# Side-chain choices for a nanobody against a PIN domain nuclease

The target was a PIN domain nuclease from a Verrucomicrobiota bacterium, possibly one domain of a larger protein. Its binding site combined hydrophobic and charged residues on helices and adjoining loops.

Target: MATTRARRVGMTGLLDTNVALYLLGGRLAARLPTGSYGVSVITEMELLAWPSLTTEEEKKVRQFLGQLVICELTPTIRARAVQLRREQHLKLPDAVVCATAMEFGVELWTNDTTLAKVPGLACRAVNLLA

Starting nanobody: QVQLVESGGGLVQAGGSLRLSCAASGITGPIIDMGWYRQAPGKERELVAGIFTLNGDTYYADSVKGRFTISRDNAKNTVYLQMNSLKPEDTAVYYCAASTLRGSGQEYWGQGTQVTVSS

Co-folded model of the target and the binder:
């Protein structure tokens, strides 16, 4: 039994909001490797708060989110995000996303090279259709 | 009918500047991003720059970082590409593109505007 690994075994990687947008829009050059992917609750909120979504568009967004692990903003993630914002000078949403990936022990899928420089964070870039 | 109309292309000497504009009309629903691509003769079309409408984040090809700046009109249906320190290798047809939430994988493209940088 791998109780200490339970949080990690369920997720292959965390997507930042922009990679999630690329997936939703069909802009990636290649499919993501087979696996279970997640997003921060911040990303969920950003997508659902998109101005002027029709009922049908909201259904599409919710179906997309339903295929992902939605990572909540726990007290531990909040504390790490505060530390990251102070030490790495990250905008708060970025700090939360980075803290979430670090807490789950997974790669953050992002094309943001600033986030790739955060100590202790593994990042992976995506290729876009041209 | 969706239309993306580019303007601002032309002939300029190396080191010069141009500003491209793209006006979008007829798009319904959320735009995910708008951006610019270019294609030189005998080469594949490549990304130049783009901007996400949801959060305003911008992205650039390495070859243009620091020289080109993408921006968007507050009305949100016009994007601009300020091209500074132009080089002969920037010579290409520049295309505006937009992606929307409604058409999974569907992109809209303009007709293109020629940019020629002479040495």
């Amino acid at each position: 039994m791998a109780t200490t690994r339970a949080r990690r075994v369920g997720m292959t990687g965390l997507l930042d909001t922009n990679v999630a947008l690329y997936l939703l829009g069909g802009r990636l050059a290649a499919r993501l490797p087979t696996g279970s992917y997640g997003v921060s609750v911040i990303t969920e909120m950003e997508l659902l708060a998109w101005p002027s979504l029709t009922t049908e568009e909201e259904k599409k967004v919710r179906q997309f989110l339903g295929q992902l692990v939605i990572c909540e903003l726990t007290p531990t993630i909040r504390a790490r995000a505060v530390q990251l914002r102070r030490e790495q000078h990250l905008k708060l949403p970025d700090a939360v996303v980075c803290a979430t990936a670090m807490e789950f022990g997974v790669e953050l899928w992002t094309n943001d090279t600033t986030l790739a420089k955060v100590p202790g964070l593994a990042c992976r870039a995506v290729n876009l259709l041209a | 009918q969706v239309q993306l109309v580019e303007s601002g292309g032309g002939l300029v000497q190396a080191g010069g500047s141009l500003r491209l504009s793209c006006a979008a009309s007829g798009i319904t629903g959320p735009i995910i991003d708008m951006g610019w691509y270019r294609q030189a003769p005998g080469k594949e079309r490549e990304l130049v720059a783009g901007i996400f409408t949801l959060n305003g984040d911008t992205y650039y090809a390495d070859s243009v970082k620091g020289r080109f700046t993408i921006s968007r009109d507050n009305a949100k249906n016009t994007v601009y590409l300020q091209m500074n320190s132009l080089k002969p290798e920037d010579t290409a047809v520049y295309y505006c593109a937009a992606s929307t939430l409604r058409g999974s994988g569907q992109e809209y493209w303009g007709q293109g505007t020629q940019v020629t940088v002479s040495s």

Numbering is sequential along each chain and follows no antibody scheme. All structures and outcomes came from computation rather than experiment.

Initially, the nanobody's CDR1 lay against target W50, CDR2 covered target N18, L21 and Y22, and CDR3 reached target L24, G25, R27, E57 and K60. Each mutant was made from the running best nanobody and compared with it.

## The three loops around the hydrophobic patch

With G29->S + D33->E + F52->L + L101->I, predicted binding improved greatly, and this mutant became the running best. The longer E33 kept the salt bridge to target R27 and added packing, while L52 retained phenylalanine's partners. I101 traded contact with target E57 for V61. Binder I32 also gained target L21, and binder S99 lost its hydrogen bond to target R27. Better packing may explain the gain, but no substitution was isolated.

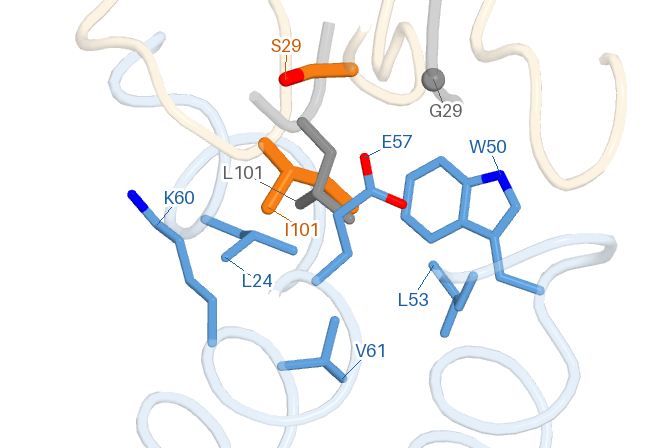
L101->I and G29->S are shown near target W50, E57 and V61, with old side chains gray, new ones orange and target residues blue. The close-ups each come from a single predicted structure, whose polar contacts are dashed; the text goes by what most predictions agree on, which may be fewer bonds.

Introducing P30->R + I32->M + E33->Q + N55->W lowered predicted binding sharply. No reliable pose emerged, so the new contacts were unknown. Neutral glutamine could not preserve the salt bridge to target R27, and tryptophan may have been too large where N55 had hydrogen-bonded to target N18.

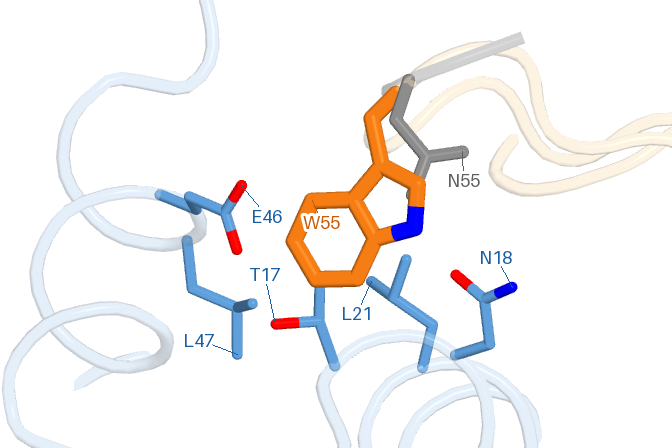
N55->W is laid onto the earlier pose beside target T17, N18 and E46.

I32->E + D57->Q + S104->W + Q106->D made for a far worse predicted binder, which could not be placed with confidence. I32 had rested against target L21, L24 and W50, so burying a carboxylate there was a plausible cost. The contacts of binder D57 with target N18 and binder Q106 with target R27 were also at risk.

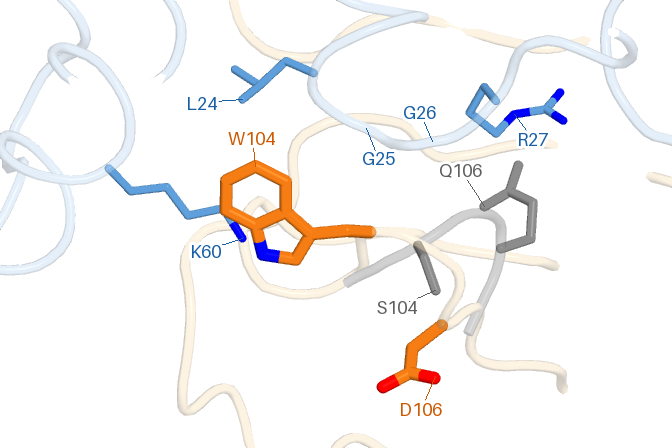
S104->W and Q106->D are overlaid on the earlier pose near target G25, G26 and R27.

Under L52->T + S104->A, the modelled interface became much weaker and its geometry uncertain. S104 had only grazed target G25 and G26, whereas L52 had packed against target N18, L21 and Y22. That made the shorter, more polar threonine the likelier cause.

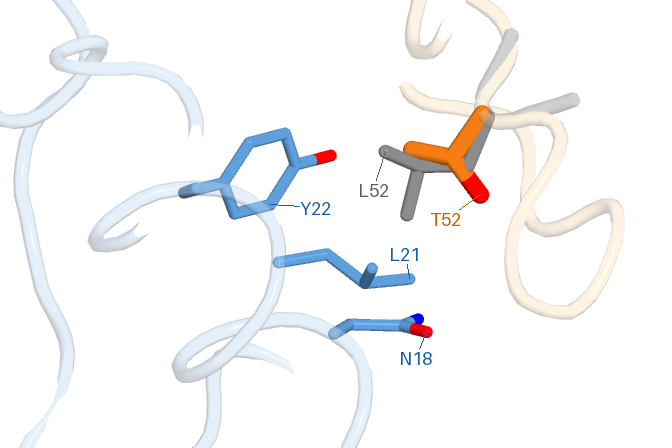
L52->T is superimposed on the earlier pose beside target N18, L21 and Y22.

## CDR3 along the target's glycine loop, and the neighboring packing

G103->K + G105->N greatly weakened the predicted interaction, leaving no dependable pose. G103 had sat at the edge of target L24 and G25, and G105 had formed backbone hydrogen bonds with target G25 and G26. Adding side chains may have disturbed this close approach or the shape of CDR3.

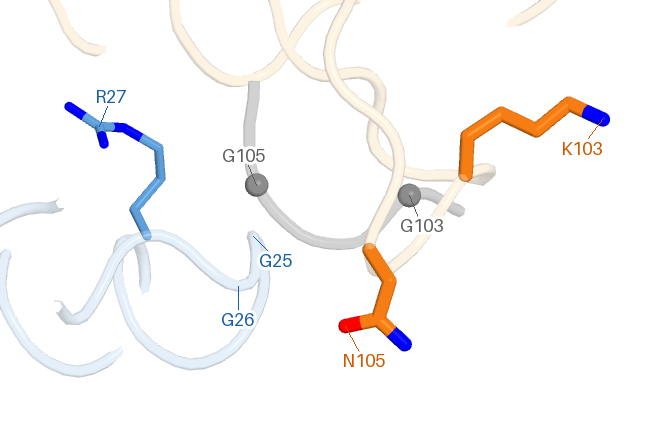
G103->K and G105->N are laid onto the earlier pose along target G25, G26 and R27.

With L52->V + G105->N, computed binding worsened severely, again without a trustworthy structure. Valine was hydrophobic but perhaps too short to match leucine's reach toward target L21 and Y22. Since G105->N also appeared in the preceding mutant, either substitution could have been responsible.

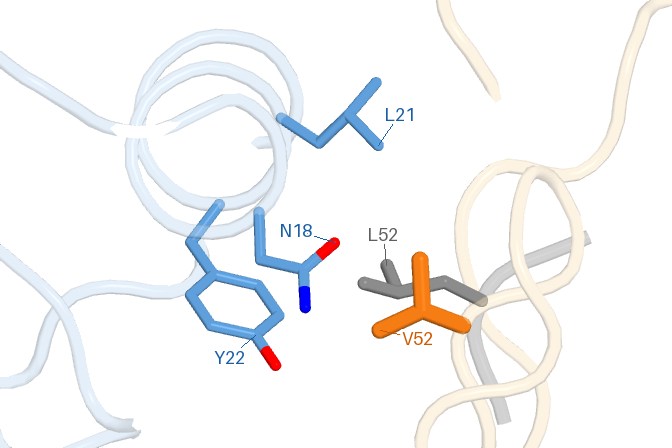
L52->V is shown against target N18, L21 and Y22.

Introducing I32->L + S99->Q raised predicted binding, and both were carried forward. L32 kept target L21 and W50 but lost L24. Where S99 had touched target R27, the longer Q99 packed against target G25 and hydrogen-bonded to its backbone. Binder R102 and G103 gained backbone hydrogen bonds to target K60, suggesting a better seated CDR3. Packing against target E57 shifted from binder P30 to R102, and binder Q106 left target R27.

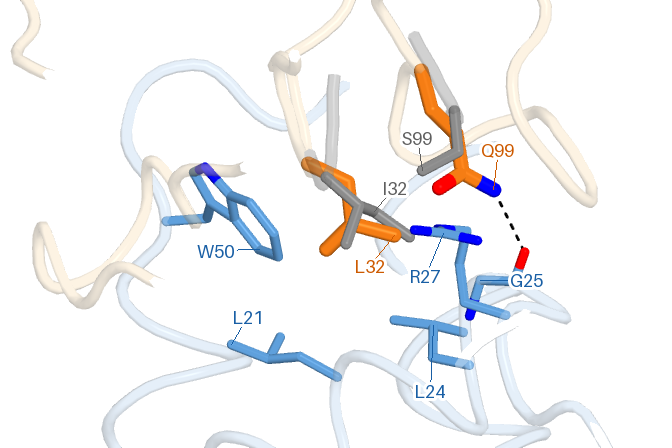
I32->L and S99->Q are shown with target L21, G25, R27 and W50.

S29->R + L52->F + L54->Y + Q99->Y gave a much poorer predicted binder with no clear placement. All four added bulk, possibly disrupting the hydrogen bonds from S29 to target E57 and from Q99 to target G25, or crowding L54's place against target L21, E46 and W50. Phenylalanine at 52 had been accommodated in the starting design.

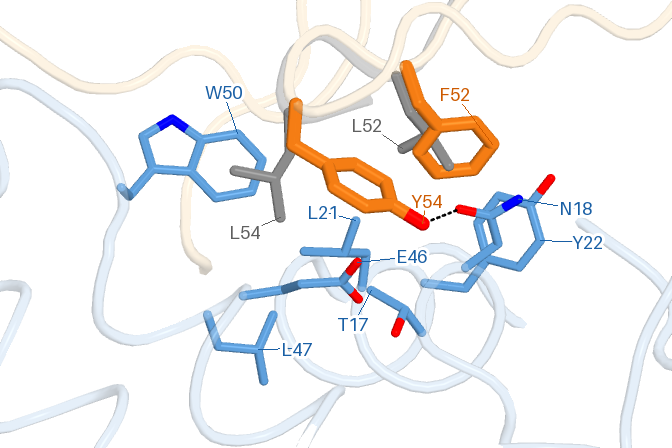
L54->Y and L52->F are shown near target L21, Y22, E46 and W50.

## The flanks of the patch

Under Y59->S + I101->V, the interface was predicted to become weaker. Y59 had packed against target Y22 and L128 and hydrogen-bonded to target R27, all of which serine scarcely reached. V101 kept the backbone bond to target K60 but lost target V61. Shortening these side chains apparently cost more than a new contact between binder P30 and target L53 returned.

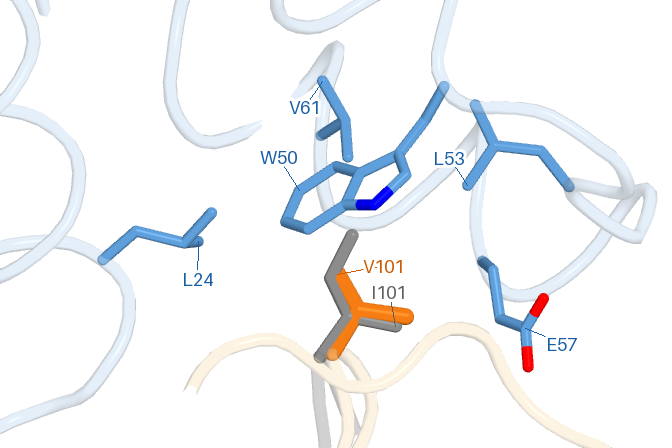
I101->V is shown among target W50, E57 and V61.

T53->E + Y59->D + I101->N + G103->I weakened the computed interaction drastically, and the pose was unresolved. Asparagine put a polar group where I101 had met target W50 and V61, while aspartate removed the ring lying against target Y22 and L128. Lost hydrophobic packing was a reasonable, though unproven, explanation.

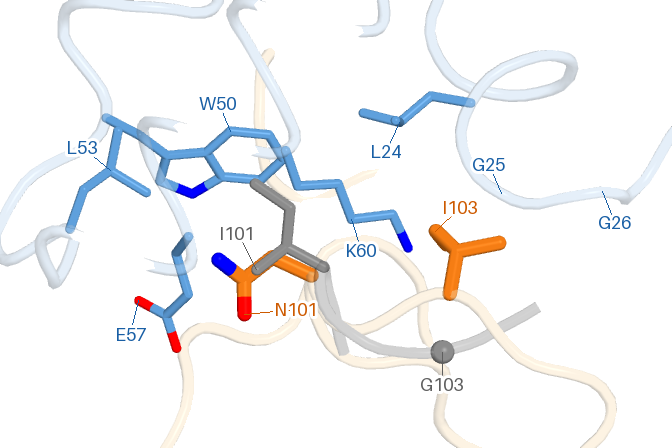
I101->N and G103->I are overlaid on the earlier pose near target L24, W50 and K60.

With P30->R + L52->F, expected binding fell steeply, and no credible complex emerged. Compact P30 had rested on target W50, a fit that a long, charged arginine might spoil. Phenylalanine may also have suited target L21 and Y22 less well than leucine. Both had appeared in earlier poor mutants, but neither was tested alone.

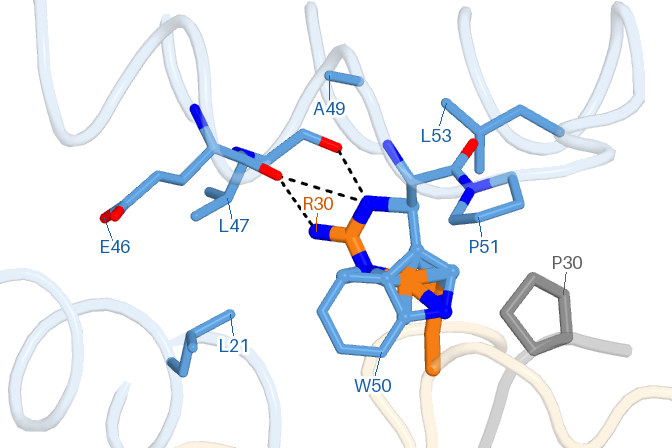
P30->R is shown beside target W50, P51 and L53.

Introducing G103->D + E107->F raised predicted binding and gave a new running best. E107 had by then no stable target contact, whereas F107 packed against target R27, as aromatic rings often do with arginine. D103 lost glycine's backbone bond to target K60 and only brushed that lysine, although their opposite charges may have helped. Binder L32 and S104 gained target L24, and binder I101 exchanged target V61 for L53. Binder Y37 lost target A130, and binder R102 lost a salt bridge to target E56. The gain could not be assigned to either substitution.

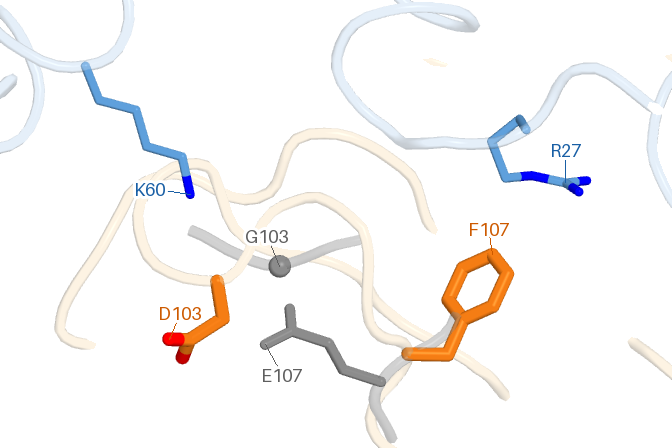
G103->D and E107->F are shown with target R27 and K60.

## CDR1 and CDR2 against the target's helices

S29->Y + N55->Q made for a far worse binder in the prediction, with no settled pose. Both original residues had made hydrogen bonds, S29 to target E57 and N55 to target N18. Their replacements could also form such bonds, but their extra length may have misplaced the polar groups.

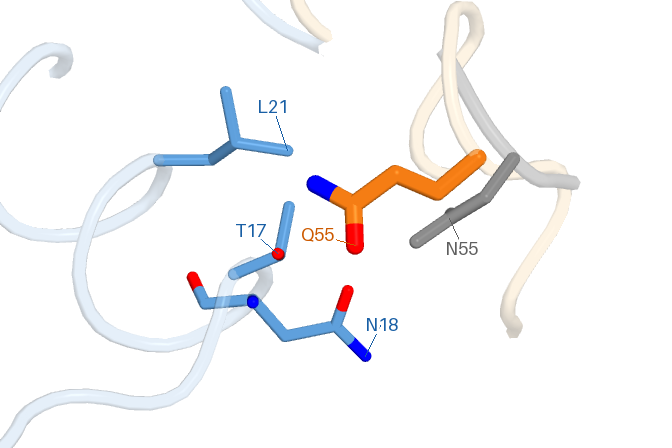
N55->Q is laid onto the earlier pose near target T17, N18 and L21.

Under N55->F + D57->Y + Y59->A + Q99->L, the modelled interface became far weaker, and its contacts could not be assigned. The replaced side chains had all made hydrogen bonds: N55 and D57 to target N18, Y59 to target R27, and Q99 to target G25. Disturbing them together was probably too costly.

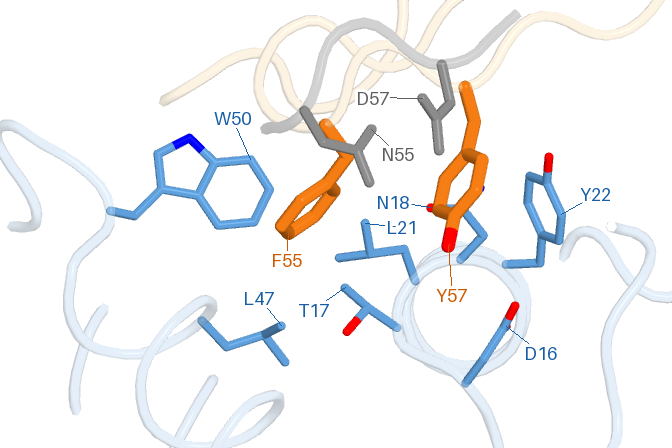
N55->F and D57->Y are superimposed on the earlier pose around target T17, N18 and Y22.

T53->M + N55->H + Y59->A + G105->L left the predicted interaction about the same, so the running best stayed. H55 hydrogen-bonded to target E46 instead of N18, and L105 packed against target G25, which glycine had by then only skimmed. M53 lost threonine's marginal contact with target W50, and A59 gave up most of tyrosine's contacts. Binder Y37 lost its bond to target R27, and binder E33 and Q99 lost some packing. Gains and losses may have cancelled; evidently binder N55, Y59 and G105 were replaceable in this combination.

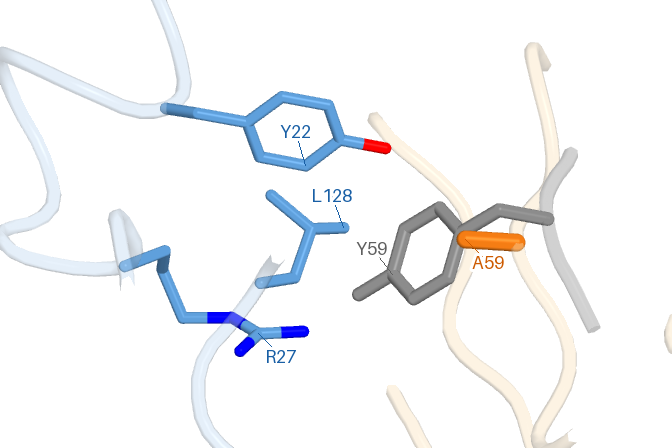
Y59->A is shown near target Y22, R27 and L128.

With S29->N + L32->F + S104->R + G105->L, predicted binding worsened greatly and the placement became unreliable. Phenylalanine may have overfilled L32's space among target L21, L24 and W50. Arginine brought a positive charge where S104 had hydrogen-bonded to target K60, inviting repulsion. G105->L was a weaker suspect, having just been tolerated.

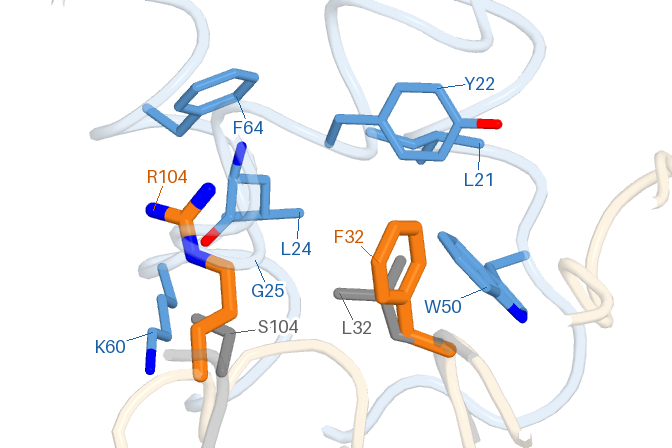
S104->R and L32->F are overlaid on the earlier pose near target L21, L24, W50 and K60.

Introducing L54->F + Y59->F lowered computed binding by a large margin. F54 kept target L21, E46 and W50 and even added T17. F59 retained tyrosine's packing but lacked the hydroxyl for bonding to target R27. Elsewhere, binder L32 lost target L24, while binder Y37 and I101 lost hydrogen bonds to target R27 and K60, respectively. These scattered losses suggested that the larger residue at 54 had shifted the fit, though its effect was not isolated.

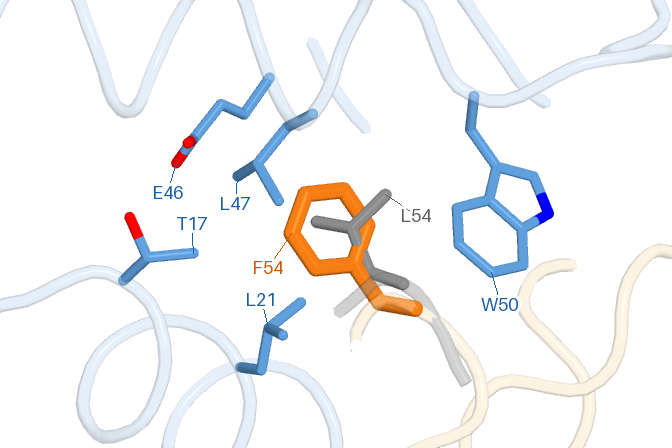
L54->F is shown against target T17, L21, E46 and W50.

## The interface as a whole

The best design carried G29->S + I32->L + D33->E + F52->L + S99->Q + L101->I + G103->D + E107->F. It was predicted to bind far better than the start, with a confidently modelled interface.

Final nanobody: QVQLVESGGGLVQAGGSLRLSCAASGITSPILEMGWYRQAPGKERELVAGILTLNGDTYYADSVKGRFTISRDNAKNTVYLQMNSLKPEDTAVYYCAAQTIRDSGQFYWGQGTQVTVSS

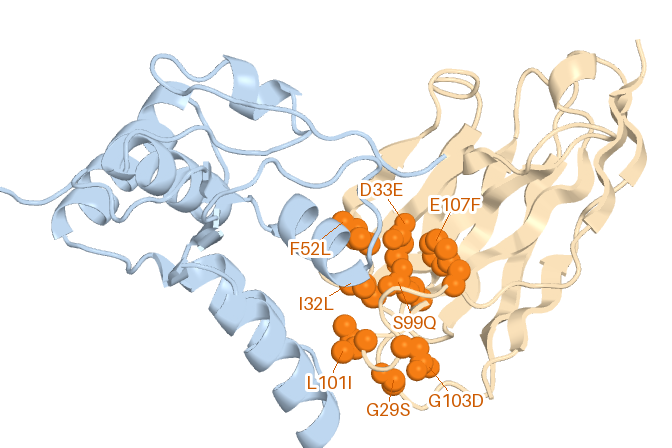
The final complex is shown with the target pale blue, the binder pale orange and side chains differing from the start as orange spheres.

The predictions favored medium-sized aliphatic side chains over the target patch of L21, Y22, L24 and W50: leucines at binder positions 32, 52 and 54, isoleucine at 101, and a compact proline at 30. Around these, they favored polar partners, with binder S29 and R102 meeting target E57, binder N55 and D57 meeting target N18, binder Q99 reaching the backbone of target G25, and binder S104 bonding to target K60. Target R27 was best served by an acid at binder position 33, tyrosines at 37 and 59, and an aromatic ring at 107.

The predictions disfavored combinations that put charged or polar groups in the hydrophobic center, enlarged its leucines to aromatics, shortened binder residues 52 or 101, or placed arginine at 30 or asparagine at 105. Because every mutant combined substitutions, these preferences were better supported as a set than at any single position.